# Editing a minibinder against DUF724 domain-containing protein 4-like

The target is DUF724 domain-containing protein 4-like from Camelina sativa, possibly a single domain of it.

Target sequence: MTLILYTIKAILIVDVPPPGSGEDIVLPFTKTLDYWKEYELSEFYNRIPQRPHFRPLFYSLGIFREWVALSLTMTFIELTKIVDDIGEDTPRSKLDGYKEASEMLEEHGFDVKAPLSRIKELLSVVKNGLKNIIEEQKGVEKDV

Starting binder, the first template: GAEELIKELEEMLDQGDKVDPFDLFKKVLEVVQELYKNVKDKTKRDKKANKAFTAYIKYINVLFNPNATEEDKERTKKELLEEVKKVGQ

Every structure and binding effect described here is a computational prediction, not a measurement.

## Mutant 1: F53->Y and F64->M

Together, F53->Y and F64->M are predicted to weaken binding. Both sit in binder helix 3, where F53 lies against target F64 and W67, and the binder's own F64 against target E78. The mutant has no reliable bound model, so neither the added hydroxyl nor the lost ring can be singled out.

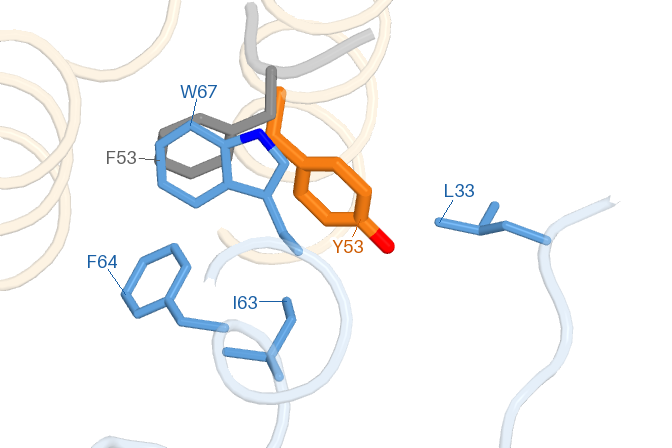
F53->Y beside target I63, F64 and W67, with the old side chain gray, the new one orange and target residues blue. Throughout, dashed lines are the polar contacts of just the one model drawn; the text goes by what most predictions agree on, which may be fewer bonds.

## Mutant 2: K26->R and F53->Y

Predicted affinity decreases sharply with K26->R and F53->Y. In the template, helix 2 residue K26 only grazes target E100. The mutant's placement is uncertain. Tyrosine's hydroxyl may sit poorly among the target's aromatic rings, but both mutants carrying Y53 also carry another edit.

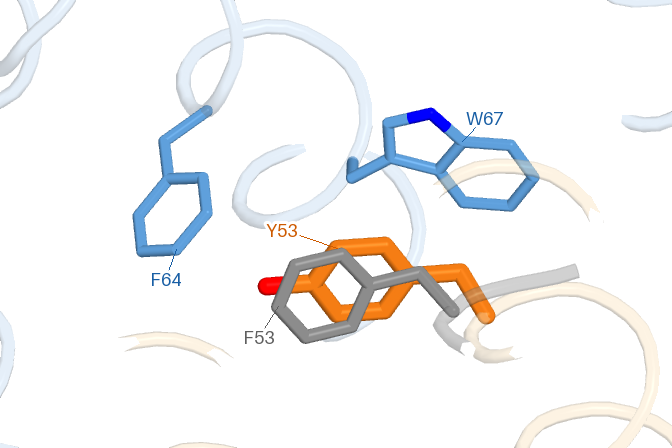
F53->Y with target F64 and W67.

## Mutant 3: A49->Y and I60->R

The helix 3 pair A49->Y and I60->R is predicted to weaken binding. Binder A49 sits at the fringe of target I63 and F64, while I60 rests on target M74. Crowding at 49 or a charge against methionine could be responsible, but there is no dependable pose to check.

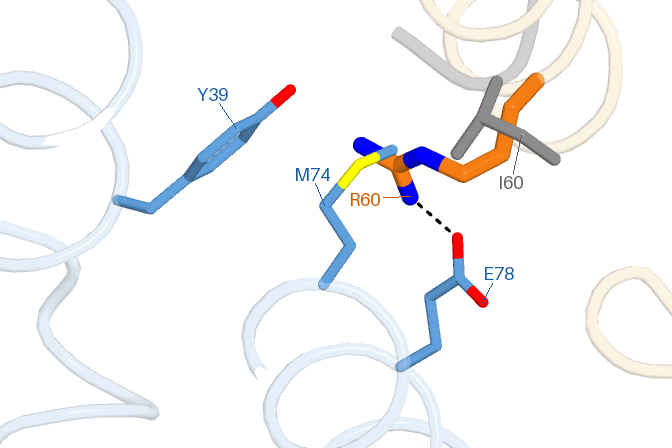
I60->R near target Y39, M74 and E78.

## Mutant 4: L29->K

With L29->K, predicted affinity decreases. This helix 2 leucine covers target F64, and the lysine version cannot be placed with confidence. A charged amine is probably a poor substitute for a hydrocarbon surface against that ring.

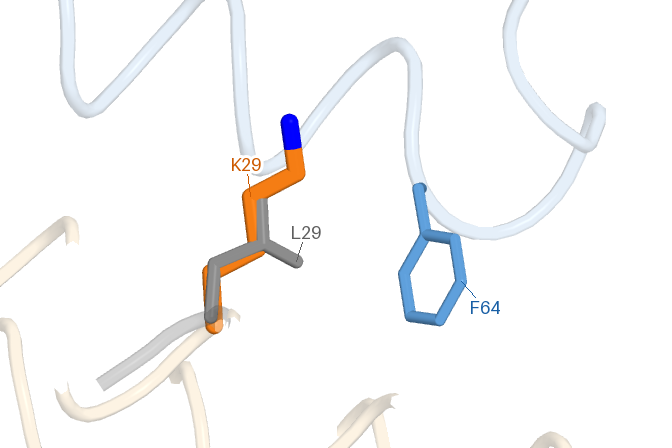
L29->K beside target F64.

## Mutant 5: L29->I

L29->I is predicted to weaken binding too. Again no trustworthy pose shows what becomes of the contact with target F64. Isoleucine is just as greasy as leucine but branches nearer the backbone, which suggests that shape matters here as well as hydrophobicity.

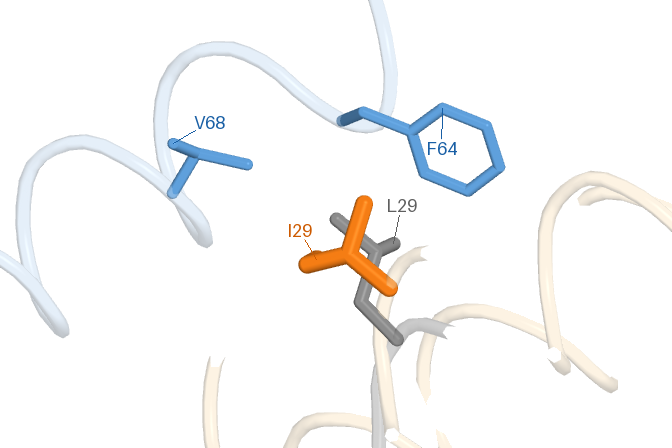
L29->I next to target F64 and V68.

## Mutant 6: K18->A and F53->L

Combining K18->A with F53->L decreases predicted affinity. Binder K18 is in a loop and has no consistent target contact, while F53 meets target F64 and W67. That makes position 53 the more obvious suspect, though the bound arrangement is unresolved and neither edit is tested alone.

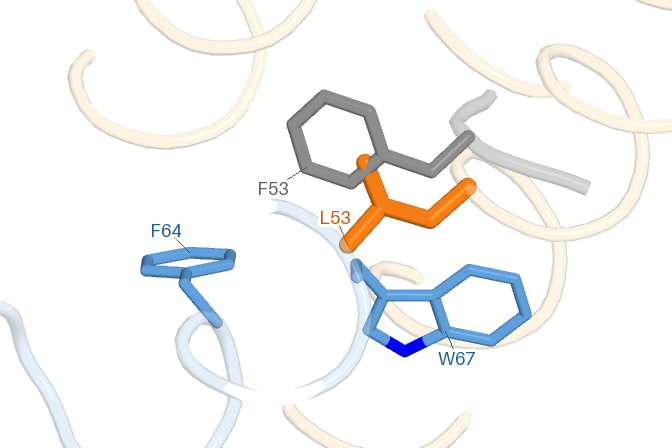
F53->L with target F64 and W67.

## Mutant 7: F53->Q and I57->V

F53->Q with I57->V, both in helix 3, is predicted to strengthen binding. Binder Q53 still lies against target F64 and W67, so a ring is not essential there. The smaller V57 keeps target Y35 and trades W67 and M74 for L70.

Binder V28 and L29 now reach target W67, while hydrogen bonds from N50 to target W67 and Y56 to target S71 disappear. The helices may be settling differently, but the credit cannot be divided. Both edits enter the template.

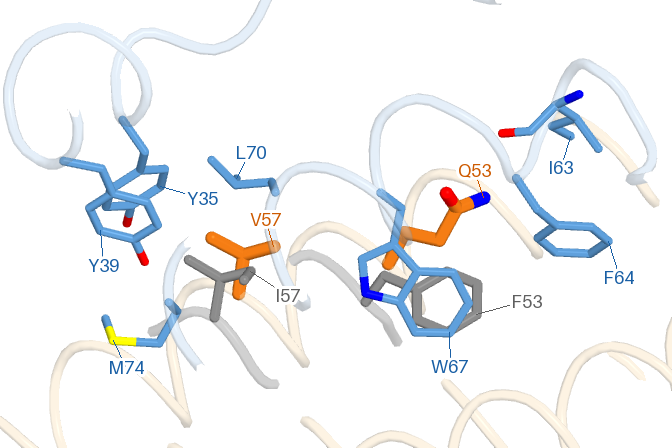
I57->V and F53->Q among target Y35, F64, W67, L70 and M74.

## Mutant 8: D20->L

Predicted affinity increases with D20->L. In the loop before helix 2, the aspartate hardly reaches target Y98, whereas leucine settles against both Y98 and T75. Neighbouring binder P21 gains target M74, T75 and E78, although V28 and L29 leave target W67. A nonpolar side chain seems to anchor this end of the helix, and L20 is carried forward.

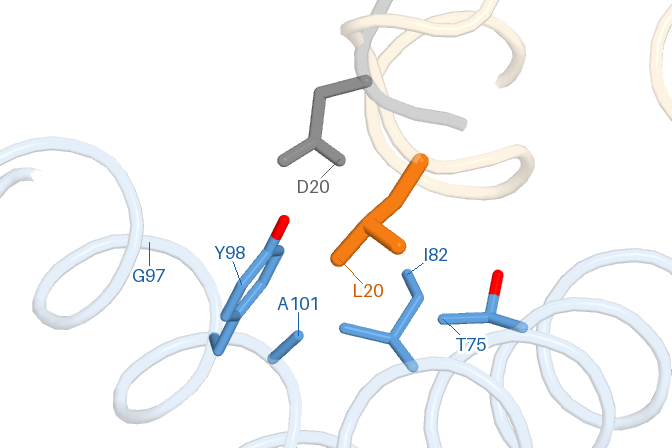
D20->L near target T75, I82, Y98 and A101.

## Mutant 9: L20->S and F25->T

L20->S plus F25->T is predicted to weaken binding greatly. Serine loses the loop's hold on target T75 and Y98. In helix 2, binder F25 spans target W67, V68 and S71, but threonine reaches only S71. Both edits remove nonpolar surface, and new contacts from binder V28, L29 and V32 apparently fail to compensate.

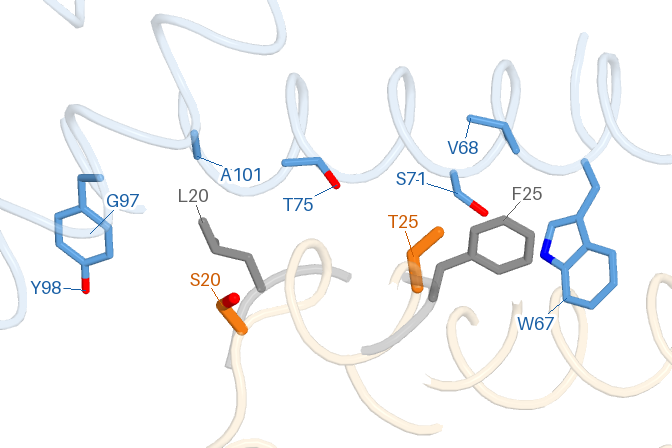
F25->T and L20->S with target W67, V68, S71, T75 and Y98.

## Mutant 10: F64->R

The binder edit F64->R decreases predicted affinity. Like the phenylalanine, arginine lies against target E78, and it adds a salt bridge. The contacts therefore don't explain the loss, though they show that pairing opposite charges does not guarantee a gain.

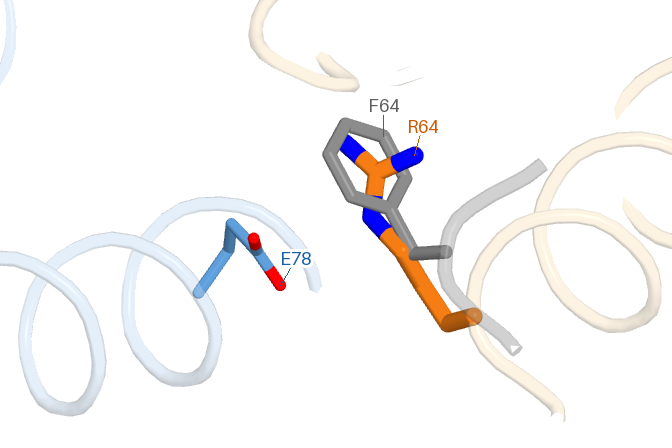
Binder F64->R beside target E78.

## Mutant 11: L20->M

L20->M is predicted to weaken binding by a large margin. Methionine keeps target Y98 but touches G97 in place of T75. Binder P21 loses target M74, T75 and E78, and binder D23 ends up near the like-charged target E100. Leucine's compact, branched shape may seat the loop in a way that a flexible chain cannot.

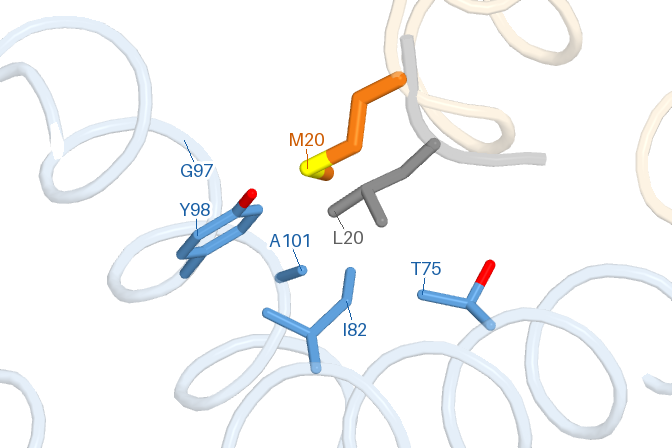
L20->M among target T75, G97, Y98 and A101.

## Mutant 12: P21->K and Q53->F

Making P21->K and Q53->F together increases predicted affinity. At the start of helix 2, lysine gives up proline's contacts with target M74 and T75 but engages E78 through packing, a salt bridge and a backbone hydrogen bond. Binder L20 shifts from target T75 to E78.

Restored F53 lies on target F64 and W67, and binder N50 takes over from Q53 in hydrogen bonding to W67. Either edit could drive the gain, and the template takes both.

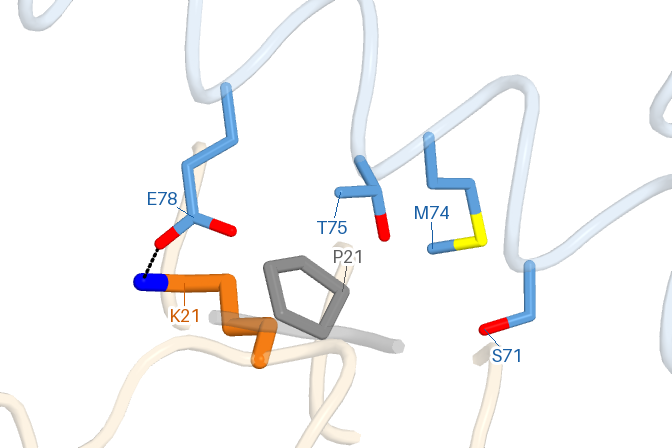
P21->K near target M74, T75 and E78.

## Mutant 13: L20->D and T54->E

A steep decrease in predicted affinity follows L20->D and T54->E. Aspartate drops leucine's contacts with target E78 and Y98, and binder K21 lets go of E78 as well. In helix 3, E54 presses on target W67, which threonine only brushed. The loop's retreat fits the earlier results at position 20, though the new glutamate may contribute.

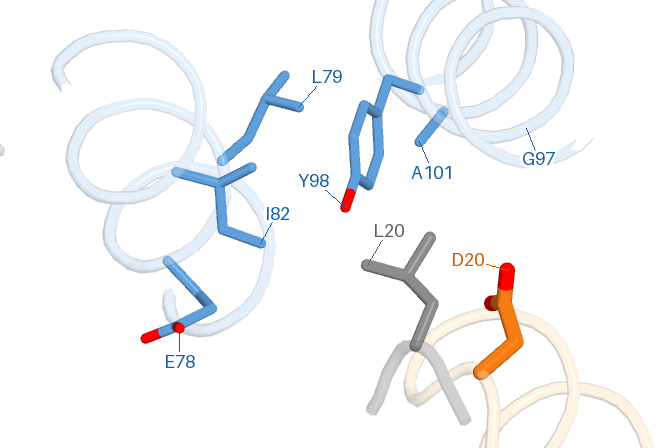
L20->D with target E78, I82 and Y98.

## Mutant 14: F53->V and V57->R

F53->V and V57->R are predicted to weaken binding substantially. Binder V53 keeps target W67 but not F64. R57 hydrogen bonds to target Y35 while giving up valine's contacts with W67 and M74, and binder N61 loses its hydrogen bond to target Y39. The new polar contact seems a poor trade for the lost packing.

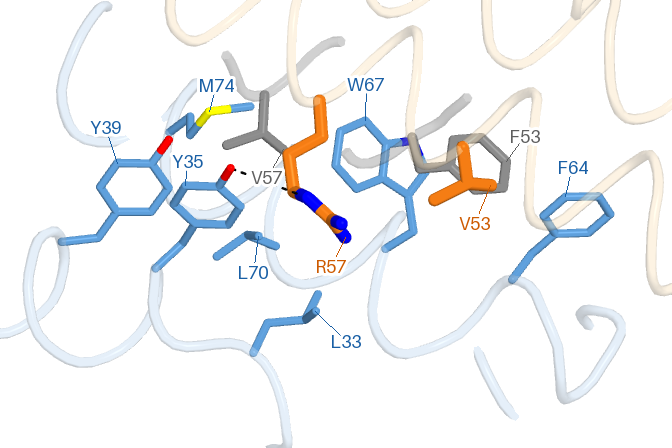
V57->R and F53->V among target Y35, Y39, F64, W67 and M74.

## Mutant 15: F22->Y and D46->H

Predicted affinity is essentially unchanged by F22->Y and D46->H. In helix 2, tyrosine retains phenylalanine's contacts with target L72, T75 and M104 and adds S71. In helix 3, histidine meets target I63 just as aspartate does. The preserved contacts suggest some tolerance at both sites, and the template stays as it is.

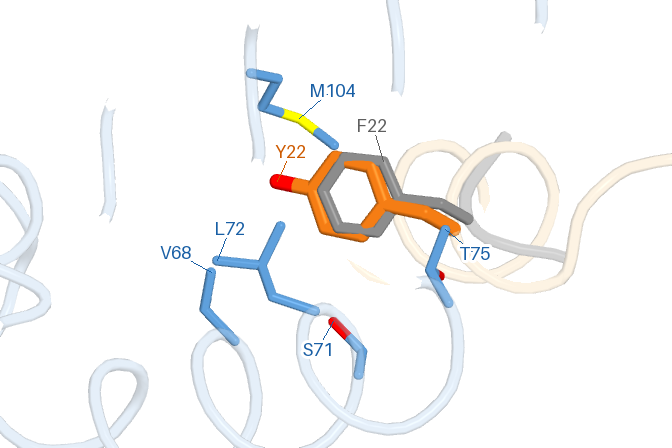
F22->Y with target S71, L72, T75 and M104.

## Mutant 16: A49->W

On its own, A49->W is predicted to weaken binding severely. Tryptophan makes real contact with target F64, which alanine only skims, so the contacts alone don't account for the result. There may be too little room for a large ring, which would also fit the mutant carrying A49->Y.

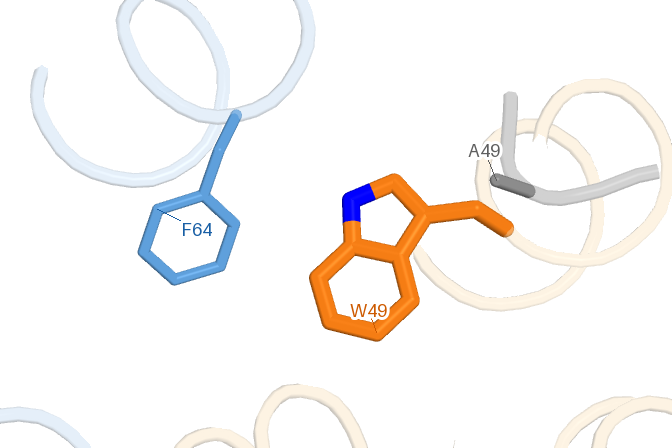
A49->W beside target F64.

## Mutant 17: Y36->V and Y56->K

With Y36->V and Y56->K, predicted affinity decreases. Binder Y36 in helix 2 covers target L61, I63 and F64, while valine retains only F64. In helix 3, K56 forms a hydrogen bond to target S71, which the template's tyrosine scarcely reaches. Binder F25 also loses target W67, and K21 its salt bridge to target E78. Reduced aromatic coverage is a plausible cause.

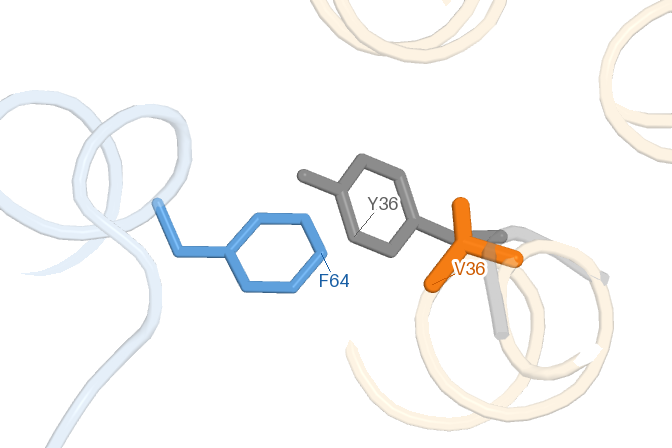
Y36->V near target F64, with the old binder laid onto the new pose.

## Mutant 18: K21->P and F64->Y

The binder edits K21->P and F64->Y are predicted to strengthen binding. Proline forfeits lysine's polar bonds to target E78 but again nestles against M74, T75 and E78. Binder L20 returns to target T75, and F22 gains a backbone hydrogen bond to T75 and a contact with V68. Binder Y64 keeps target E78 and loses M74.

Position 21 has now changed in both directions within improved pairs, so neither residue is shown to be superior. Both edits join the template.

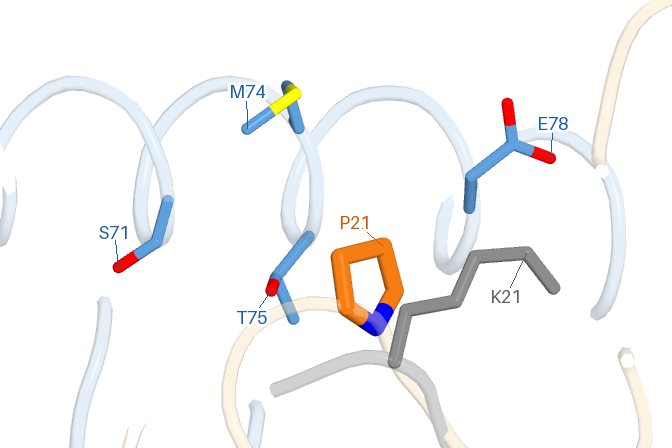
K21->P near target M74, T75 and E78.

## Mutant 19: Y64->E

Y64->E leaves predicted affinity about the same. Tyrosine's packing against target E78 gives way to two negative charges close together. The contacts don't explain why this is tolerated when arginine, in an earlier template, was not. The template keeps Y64.

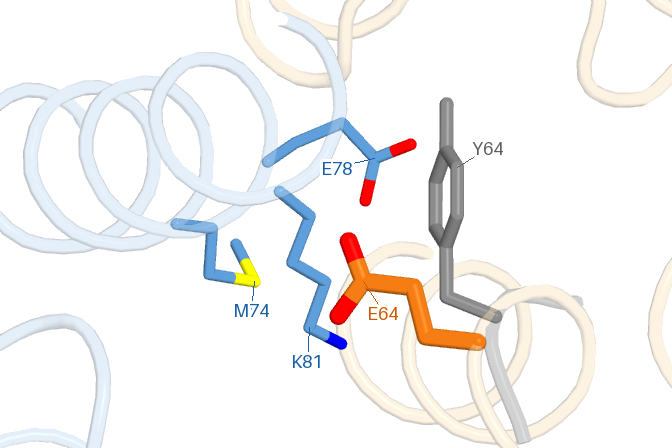
Y64->E with target M74, E78 and K81.

## The best design and what the target wants

Mutant 18 is the best design overall. Its net edits are D20->L, I57->V and F64->Y, its interface is confidently modelled, and its predicted affinity is far higher than that of the starting binder.

Final sequence: GAEELIKELEEMLDQGDKVLPFDLFKKVLEVVQELYKNVKDKTKRDKKANKAFTAYVKYINVLYNPNATEEDKERTKKELLEEVKKVGQ

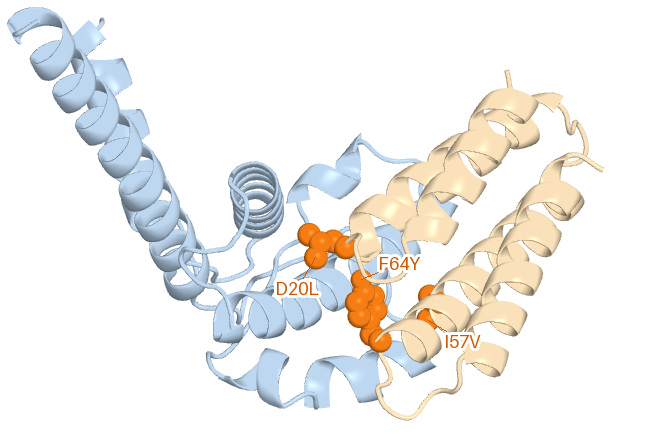
The final complex, with the target pale blue, the binder pale orange and side chains that differ from the start as orange spheres.

The predictions favor a mostly nonpolar face laid across the target's helices. Around target T75, they favor leucine at binder position 20, the only improvement traced to a single edit. Beside it, proline or lysine can serve at 21, and an aromatic ring at 22 covers target L72 and M104.

Target F64 and W67 are covered by binder F25, L29, Y36 and F53, with N50 hydrogen bonding to W67. Leucine is preferred at 29, while 53 can accommodate glutamine in at least one setting. Toward target Y35 and M74, the favored design has a small hydrophobic V57 alongside Y56 and I60, with N61 hydrogen bonding to target Y39. Binder position 64 accepts tyrosine or glutamate.

The predictions argue against methionine or small polar residues at binder position 20, lysine or isoleucine at 29, a bulky ring at 49, and arginine at 64. Shrinking 25 or 36, putting tyrosine, leucine or valine at 53, and adding positive charge at 56, 57 or 60 also look unfavorable, though those edits appear only in pairs. On this target, an added salt bridge or hydrogen bond is an unreliable guide, and the predictions tend to favor keeping well-fitted packing.